Engineer: The target is a single-stranded DNA binding protein, or possibly one domain of it. Its site combines helices, strands and loops, and faces a 68-residue minibinder.

Target sequence: MNKITITNASREFTEVEQYLMTMDAGIISMKDVADGESIPVDAYLEYKDTKNDGTEAELLSIITVDGKVYSTQSATFKSSLKSIHELMHGKPYAIVKRSGETKAGRAFVDCGLDVNSVK

Starting binder: EDLERLFREFARVPGGRAERRARRRVVRFLRRRGLSRRRARLALRIYRRSGAPPSTYLNLLRWILANQ

In silico complex, binder last:
Amino acid sequence: MNKITITNASREFTEVEQYLMTMDAGIISMKDVADGESIPVDAYLEYKDTKNDGTEAELLSIITVDGKVYSTQSATFKSSLKSIHELMHGKPYAIVKRSGETKAGRAFVDCGLDVNSVK
Amino acid sequence: EDLERLFREFARVPGGRAERRARRRVVRFLRRRGLSRRRARLALRIYRRSGAPPSTYLNLLRWILANQ
């Protein structure tokens, strides 16, 4: 069984919410989200997932206003999301899924503010 | 002193010393209207990465100021 260590959160989460955001089989990887898709963000959770062999992953999960959960290991995505969340200061917003490329041509996951989601 | 004028100047200037000066003016305006320096800076960084037209983003800035 993997060990989950919560490292940061945008709000308090119940134990059930923590399970849904870290271990649930229904969590959607941001890699599987189409570019341009708009995601209505409620909150986010950052955590470390330590496997039995000691391998660690550092993840961020988003829970949407309608209860879907997305996850990513992308540092760029995490930075972008946290900046947008801070800017919006508790007001409703959505993000748009984006992809970028490294100099080596590797794709990476990112997001931007869905400017049209703010009224 | 008009947010639209200051922001459109920032949007027009792509980089360098002129951009830094234009950014500072927009940030100062936003701070006088109650935004923290950090949120004001974030707003302009997010704009650069958004790809949104200046007129569309200006509406967002006005909304943020009205809904602090």
């Amino acid at each position: 069984m993997n060990k989950i260590t919560i490292t940061n959160a945008s709000r308090e989460f119940t134990e059930v919410e923590q399970y849904l955001m870290t271990m649930d089989a229904g969590i959607i990887s941001m890699k599987d989200v189409a570019d341009g898709e708009s995601i209505p963000v409620d909150a986010y959770l950052e955590y470390k997932d330590t496997k039995n062999d000691g391998t660690e992953a550092e993840l961020l999960s988003i829970i949407t206003v309608d209860g879907k959960v997305y996850s990513t290991q992308s540092a760029t995505f995490k930075s972008s999301l946290k900046s947008i969340h801070e800017l919006m200061h508790g007001k409703p917003y959505a993000i748009v899924k984006r992809s970028g490329e490294t100099k080596a041509g590797r794709a990476f996951v990112d997001c931007g503010l869905d400017v049209n989601s703010v009224k | 002193e008009d947010l639209e004028r200051l922001f459109r100047e920032f949007a027009r200037v792509p980089g360098g010393r002129a951009e830094r000066r234009a950014r500072r003016r927009v940030v100062r305006f936003l701070r006088r209207r109650g935004l923290s320096r950090r949120r004001a800076r974030l707003a302009l960084r997010i704009y650069r990465r958004s790809g949104a037209p200046p007129s569309t983003y200006l509406n967002l800035l006005r909304w943020i100021l009205a809904n602090q």

Analyst: All structures here, and all verdicts on whether an edit helps, harms or preserves binding, are computed rather than measured. Residues we mention from 79 upward are the target's; the rest are the binder's. Each trial is compared with the parent sequence, the best design so far.

Engineer: What does L42V+Q68V do?

Analyst: It ranks far worse, with no reliable bound structure. In the parent sequence, L42 on helix 3 rests against the target's S83 and E86, while terminal Q68 only grazes K91. Valine may be too short to replace that leucine, but the edits aren't separated.

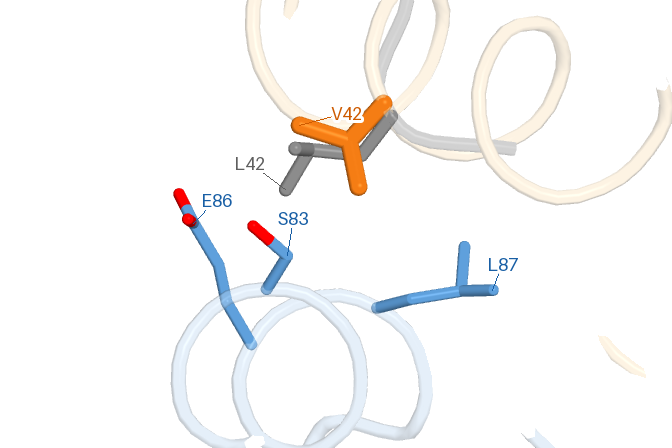
L42V beside target S83, E86 and L87, with the old side chain gray, the new one orange and target residues blue. Each close-up shows one of several predicted models, with close polar atoms joined by dashes; the text goes by what most predictions agree on, which may be fewer bonds.

Engineer: And R49N+I64M?

Analyst: That also ranks far worse. R49 on helix 3 has a backbone hydrogen bond with R98, and I64 on helix 4 leans on L87. The variant can't be placed with confidence, so the cause is unclear.

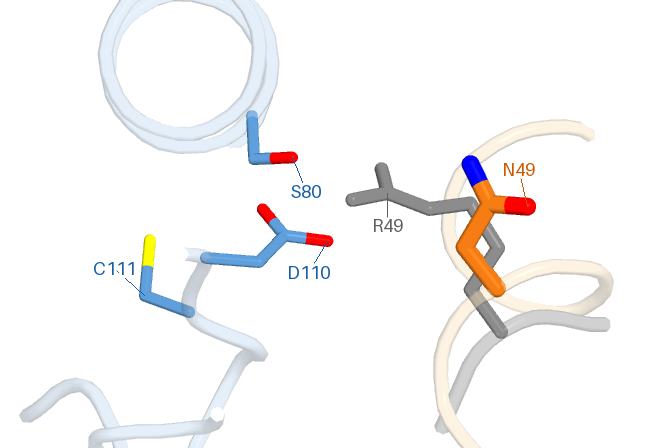
R49N near target S80, D110 and C111.

Engineer: How about R49V+L60P?

Analyst: It is computed to be highly unfavorable, and yields no dependable complex. Besides replacing R49, it removes the leucine lying against V115 and V118. Proline lacks a backbone amide hydrogen and plausibly disrupts helix 4.

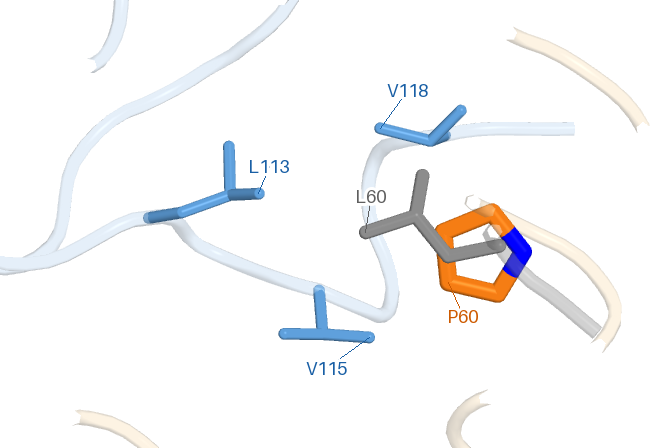
L60P, overlaid on the earlier design's pose, with target L113, V115 and V118.

Engineer: What about R45K+L60F?

Analyst: It ranks better and becomes the parent sequence. F60 keeps V115 and V118 and also reaches L87, M88 and L113. On helix 3, K45 brushes S83 as arginine does, plus S79. T56 gains contact with V115, while I64 loses L87. The larger ring probably fills this hydrophobic patch more fully, though both edits could contribute.

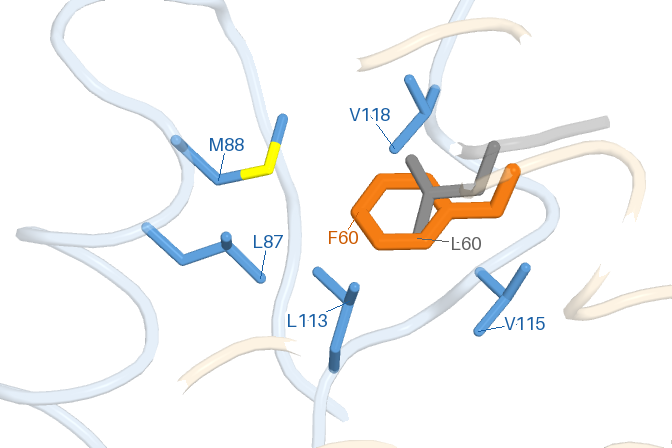
L60F among target L87, M88, L113, V115 and V118.

Engineer: What happens with F60I?

Analyst: It is predicted to bind more weakly, so F60 stays. Isoleucine retains only V115 and V118; I64 regains L87, but A43 loses it. This lone edit suggests that position 60 needs the ring's reach as well as hydrophobicity.

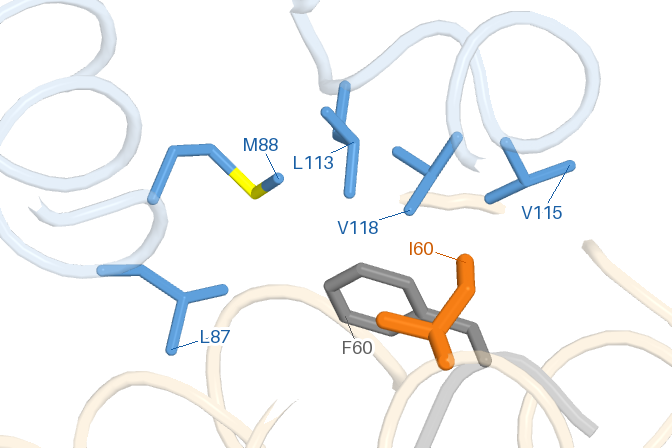
F60I among target L87, M88, L113, V115 and V118.

Engineer: How does I46V+T56E fare?

Analyst: It is computed to be favorable, and both edits carry forward. V46 on helix 3 keeps isoleucine's contacts with S83, I84, L87 and L113. E56 on helix 4 trades threonine's packing against V115 for glancing contact with V115 and N116. R49 gains a hydrogen bond to S79 and loses a salt bridge with D110. These shifts don't clearly explain the gain.

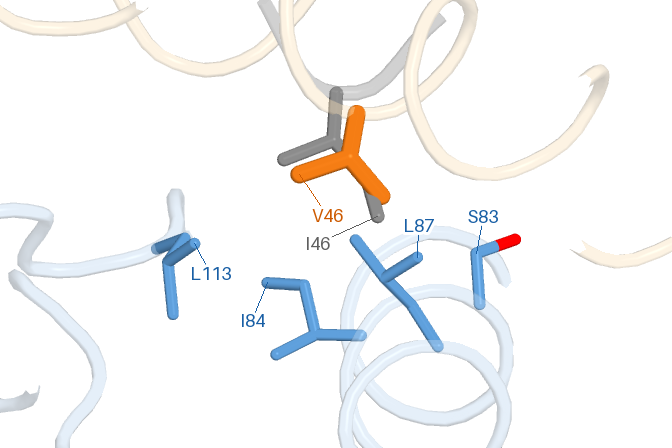
I46V with target S83, I84, L87 and L113.

Engineer: And V46F+N67W?

Analyst: That is expected to be a much weaker binder. F46 picks up S80 but loses L87 and L113, suggesting the ring doesn't fit where valine sits. In the terminal loop, W67 lies against K91 in place of a backbone hydrogen bond. R49 and E56 gain polar contacts, but the R49 bond to S79 goes, as does packing by A43 and A52.

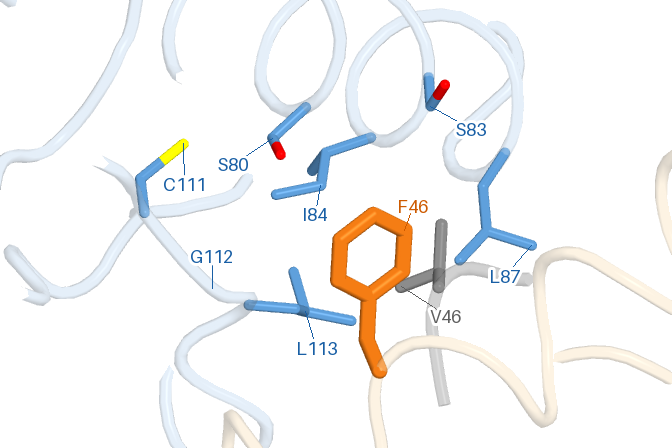
V46F with target S80, S83, I84, L87 and L113.

Engineer: What comes of E56T+W63Y?

Analyst: It ranks far worse. W63 on helix 4 contacts M88, K91 and V118 and hydrogen-bonds to the V118 backbone; the smaller tyrosine meets only V118 and K119. T56 regains V115 as A52 loses it. Either edit could be responsible.

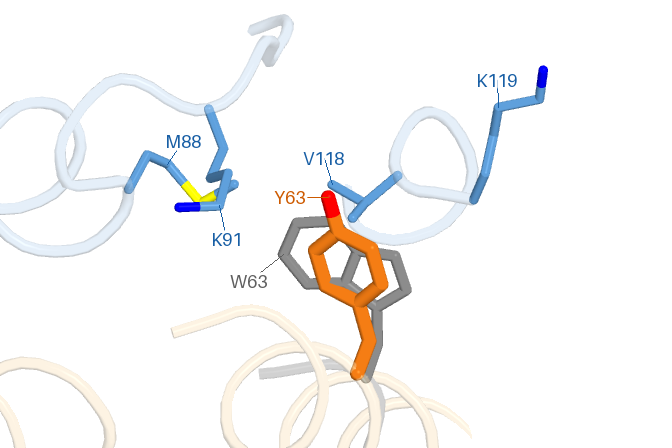
W63Y beside target M88, K91, V118 and K119.

Engineer: What about R39L+V46E?

Analyst: Much weaker binding is predicted. On helix 3, R39 hydrogen-bonds to the L87 backbone and rests on H89; leucine merely packs against L87. E46 bonds to the L113 backbone but loses S83, and holding a charge among I84, L87 and L113 is probably costly. A43 also loses L87, and R49 its bond to S79.

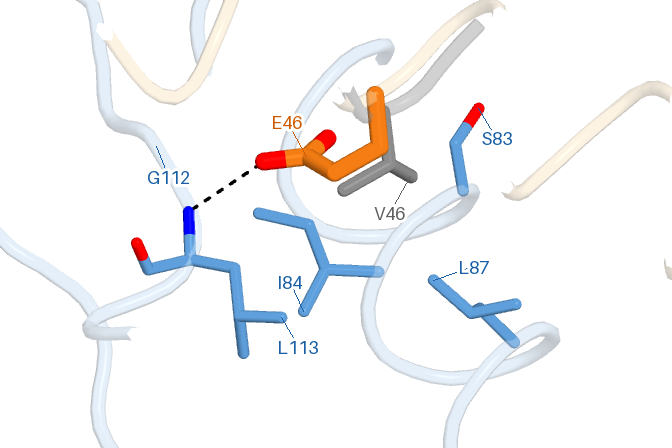
V46E with target S83, I84, L87 and L113.

Engineer: And N67D?

Analyst: It ranks about the same, so N67 stays. Aspartate exchanges the backbone hydrogen bond with K91 for packing and a salt bridge, while W63 bonds to the K119 backbone and I64 meets L87. The added contacts bring no clear benefit, perhaps because water competes for the polar ones.

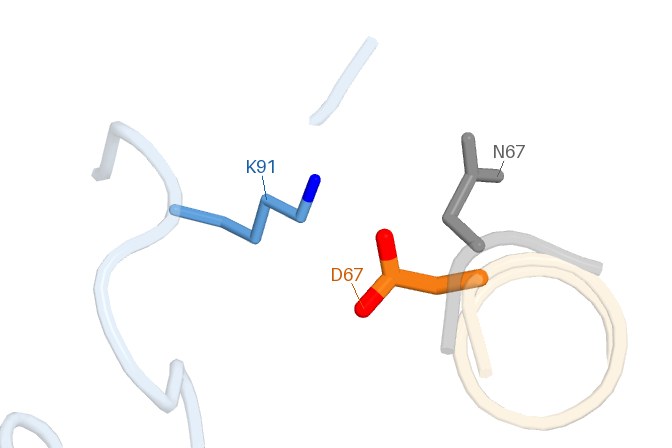
N67D beside target K91.

Engineer: How does R39L+E56D do?

Analyst: The pair is computed to be strongly unfavorable. L39 again gives up H89 and the bond to the L87 backbone, and R38 stops packing against E86. D56 skims V115 and N116 just as glutamate does. Both trials with R39L hint that the arginine matters, though neither isolates it.

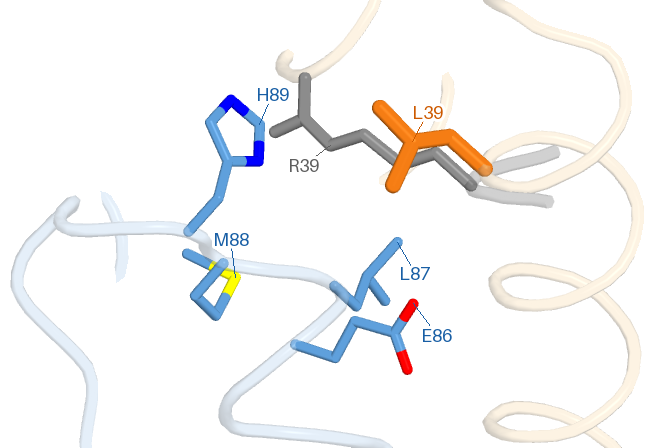
R39L near target E86, L87, M88 and H89.

Engineer: What does A43G+S50Y give?

Analyst: It ranks far worse, without a trustworthy bound arrangement. Both positions lie on helix 3, where A43 touches L87 and S50 makes a backbone hydrogen bond with R98. Glycine may loosen the helix, and tyrosine may crowd the target's strands.

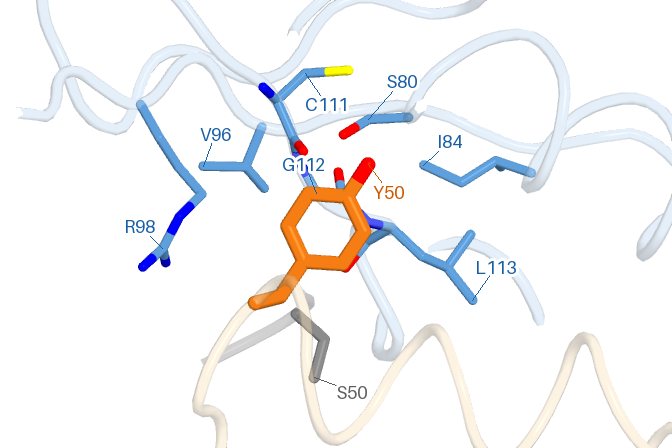
S50Y, overlaid on the earlier design's pose, with target S80, I84, V96, R98 and C111 through L113.

Engineer: And R38N+A43W?

Analyst: A far weaker binder is expected, and its placement is uncertain. Neutral asparagine can't reproduce the salt bridge from R38, on helix 3, to E86. Tryptophan may also be too bulky for alanine's space against L87.

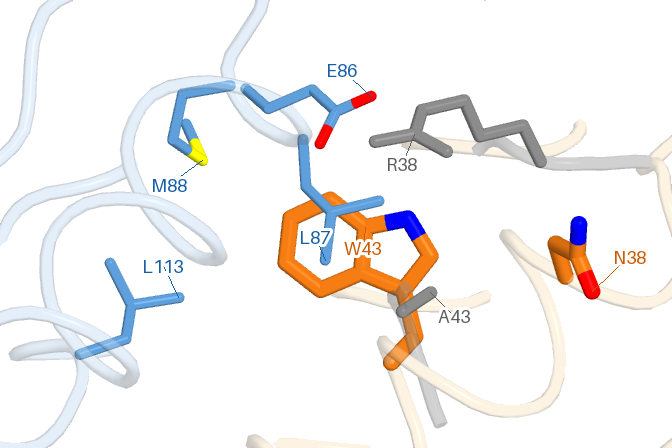
R38N+A43W near target E86, L87, M88 and L113.

Engineer: What about R38P+Q68E?

Analyst: It ranks worse. P38 loses the packing and salt bridge with E86, and E68 loses glutamine's faint contact with K91. R39 also leaves H89, and R49 loses a hydrogen bond to S80. The missing charge pair is a plausible cause, but proline's effect on the helix or Q68E could contribute.

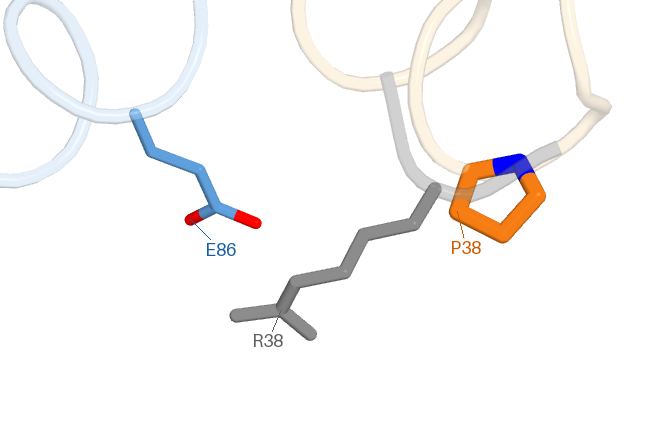
R38P beside target E86.

Engineer: How does N59R fare?

Analyst: It is predicted to bind more tightly and joins the parent sequence. Neither residue at this helix 4 position keeps a consistent contact with the target, so contacts don't explain it. Arginine's greater preference for helices is one possibility.

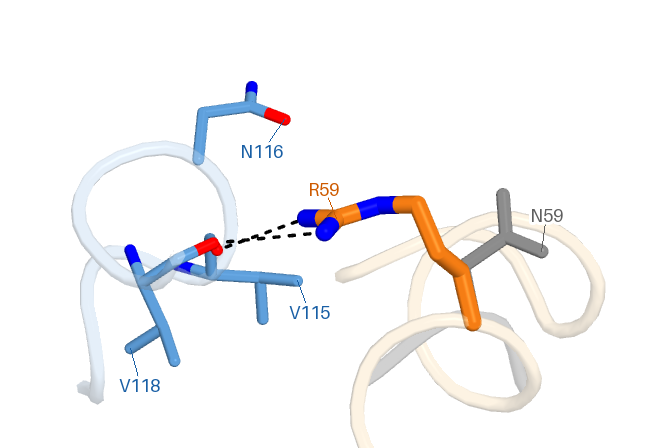
N59R with target V115, N116 and V118.

Engineer: And I64K?

Analyst: It ranks far worse. Isoleucine only grazes L87, whereas lysine hydrogen-bonds to its backbone, and R39 loses its own bond there. R59 gains a bond to N116. Lysine may be displacing R39, with the positive charges competing for the same spot.

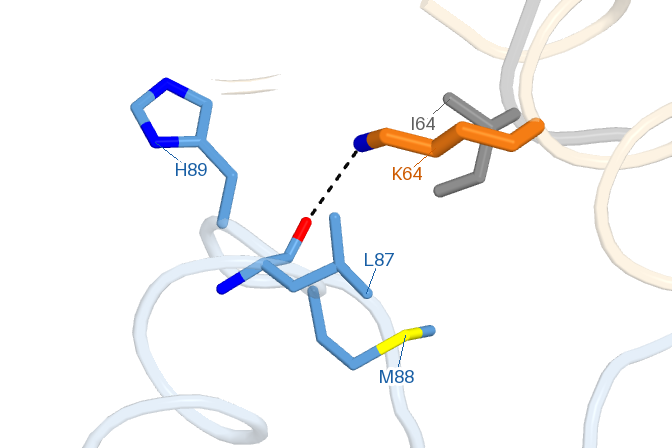
I64K near target L87, M88 and H89.

Engineer: What does W63I do?

Analyst: It is computed to be roughly neutral, so W63 stays. Isoleucine keeps V118 and K119 but loses M88 and K91, and N67 loses its backbone bond with K91. Tryptophan's extra reach appears dispensable here, which cautions against blaming tyrosine's smaller size for the E56T+W63Y result.

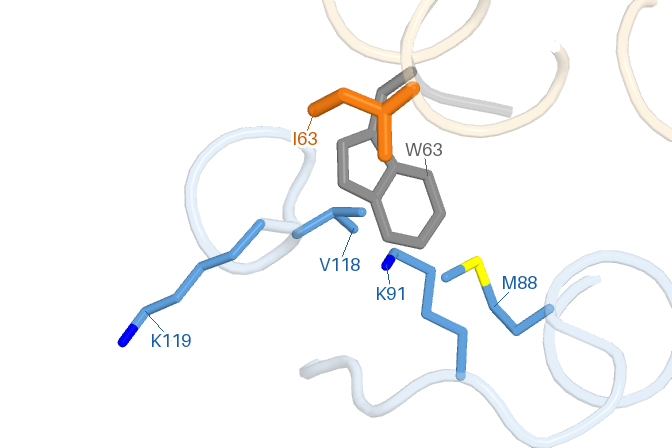
W63I beside target M88, K91, V118 and K119.

Engineer: Which design is best overall?

Analyst: The one carrying R45K+I46V+T56E+N59R+L60F. It ranks far better than the start, and its interface is predicted with confidence.

Final binder: EDLERLFREFARVPGGRAERRARRRVVRFLRRRGLSRRRARLALKVYRRSGAPPSEYLRFLRWILANQ

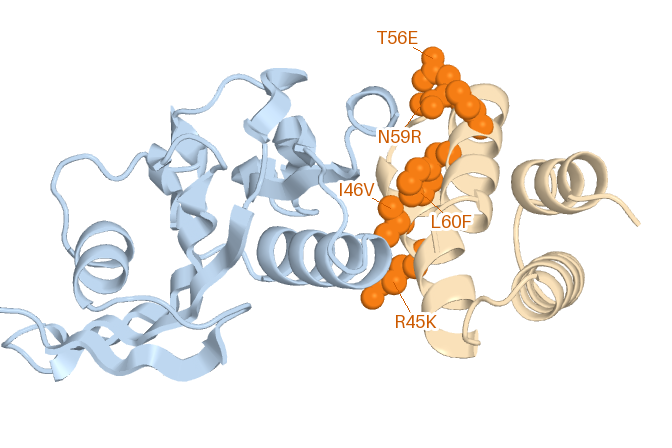
The final complex, with the target pale blue, the binder pale orange and side chains that differ from the start as orange spheres.

Engineer: So what does this target want from a binder?

Analyst: The predictions favor hydrophobic side chains on helices 3 and 4 covering the target's I84, L87, M88, L113 and V118. Phenylalanine at 60 has the clearest support. Paired edits suggest a compact nonpolar residue at 46, leucine at 42 and alanine at 43, while 63 accepts tryptophan or isoleucine.

Around that core, the favored design pairs R38 with E86 and has hydrogen bonds from R39 to the L87 backbone, K45 to S83, and R49 to S79 and S80, plus a backbone bond between S50 and R98. Arginine is favored at 59 without a lasting contact.

The predictions argue against lysine at 64 and, less directly, against proline or glycine in these helices, bulky rings at 43, 46 or 50, a charge at 46, and giving up the arginines at 38 and 39.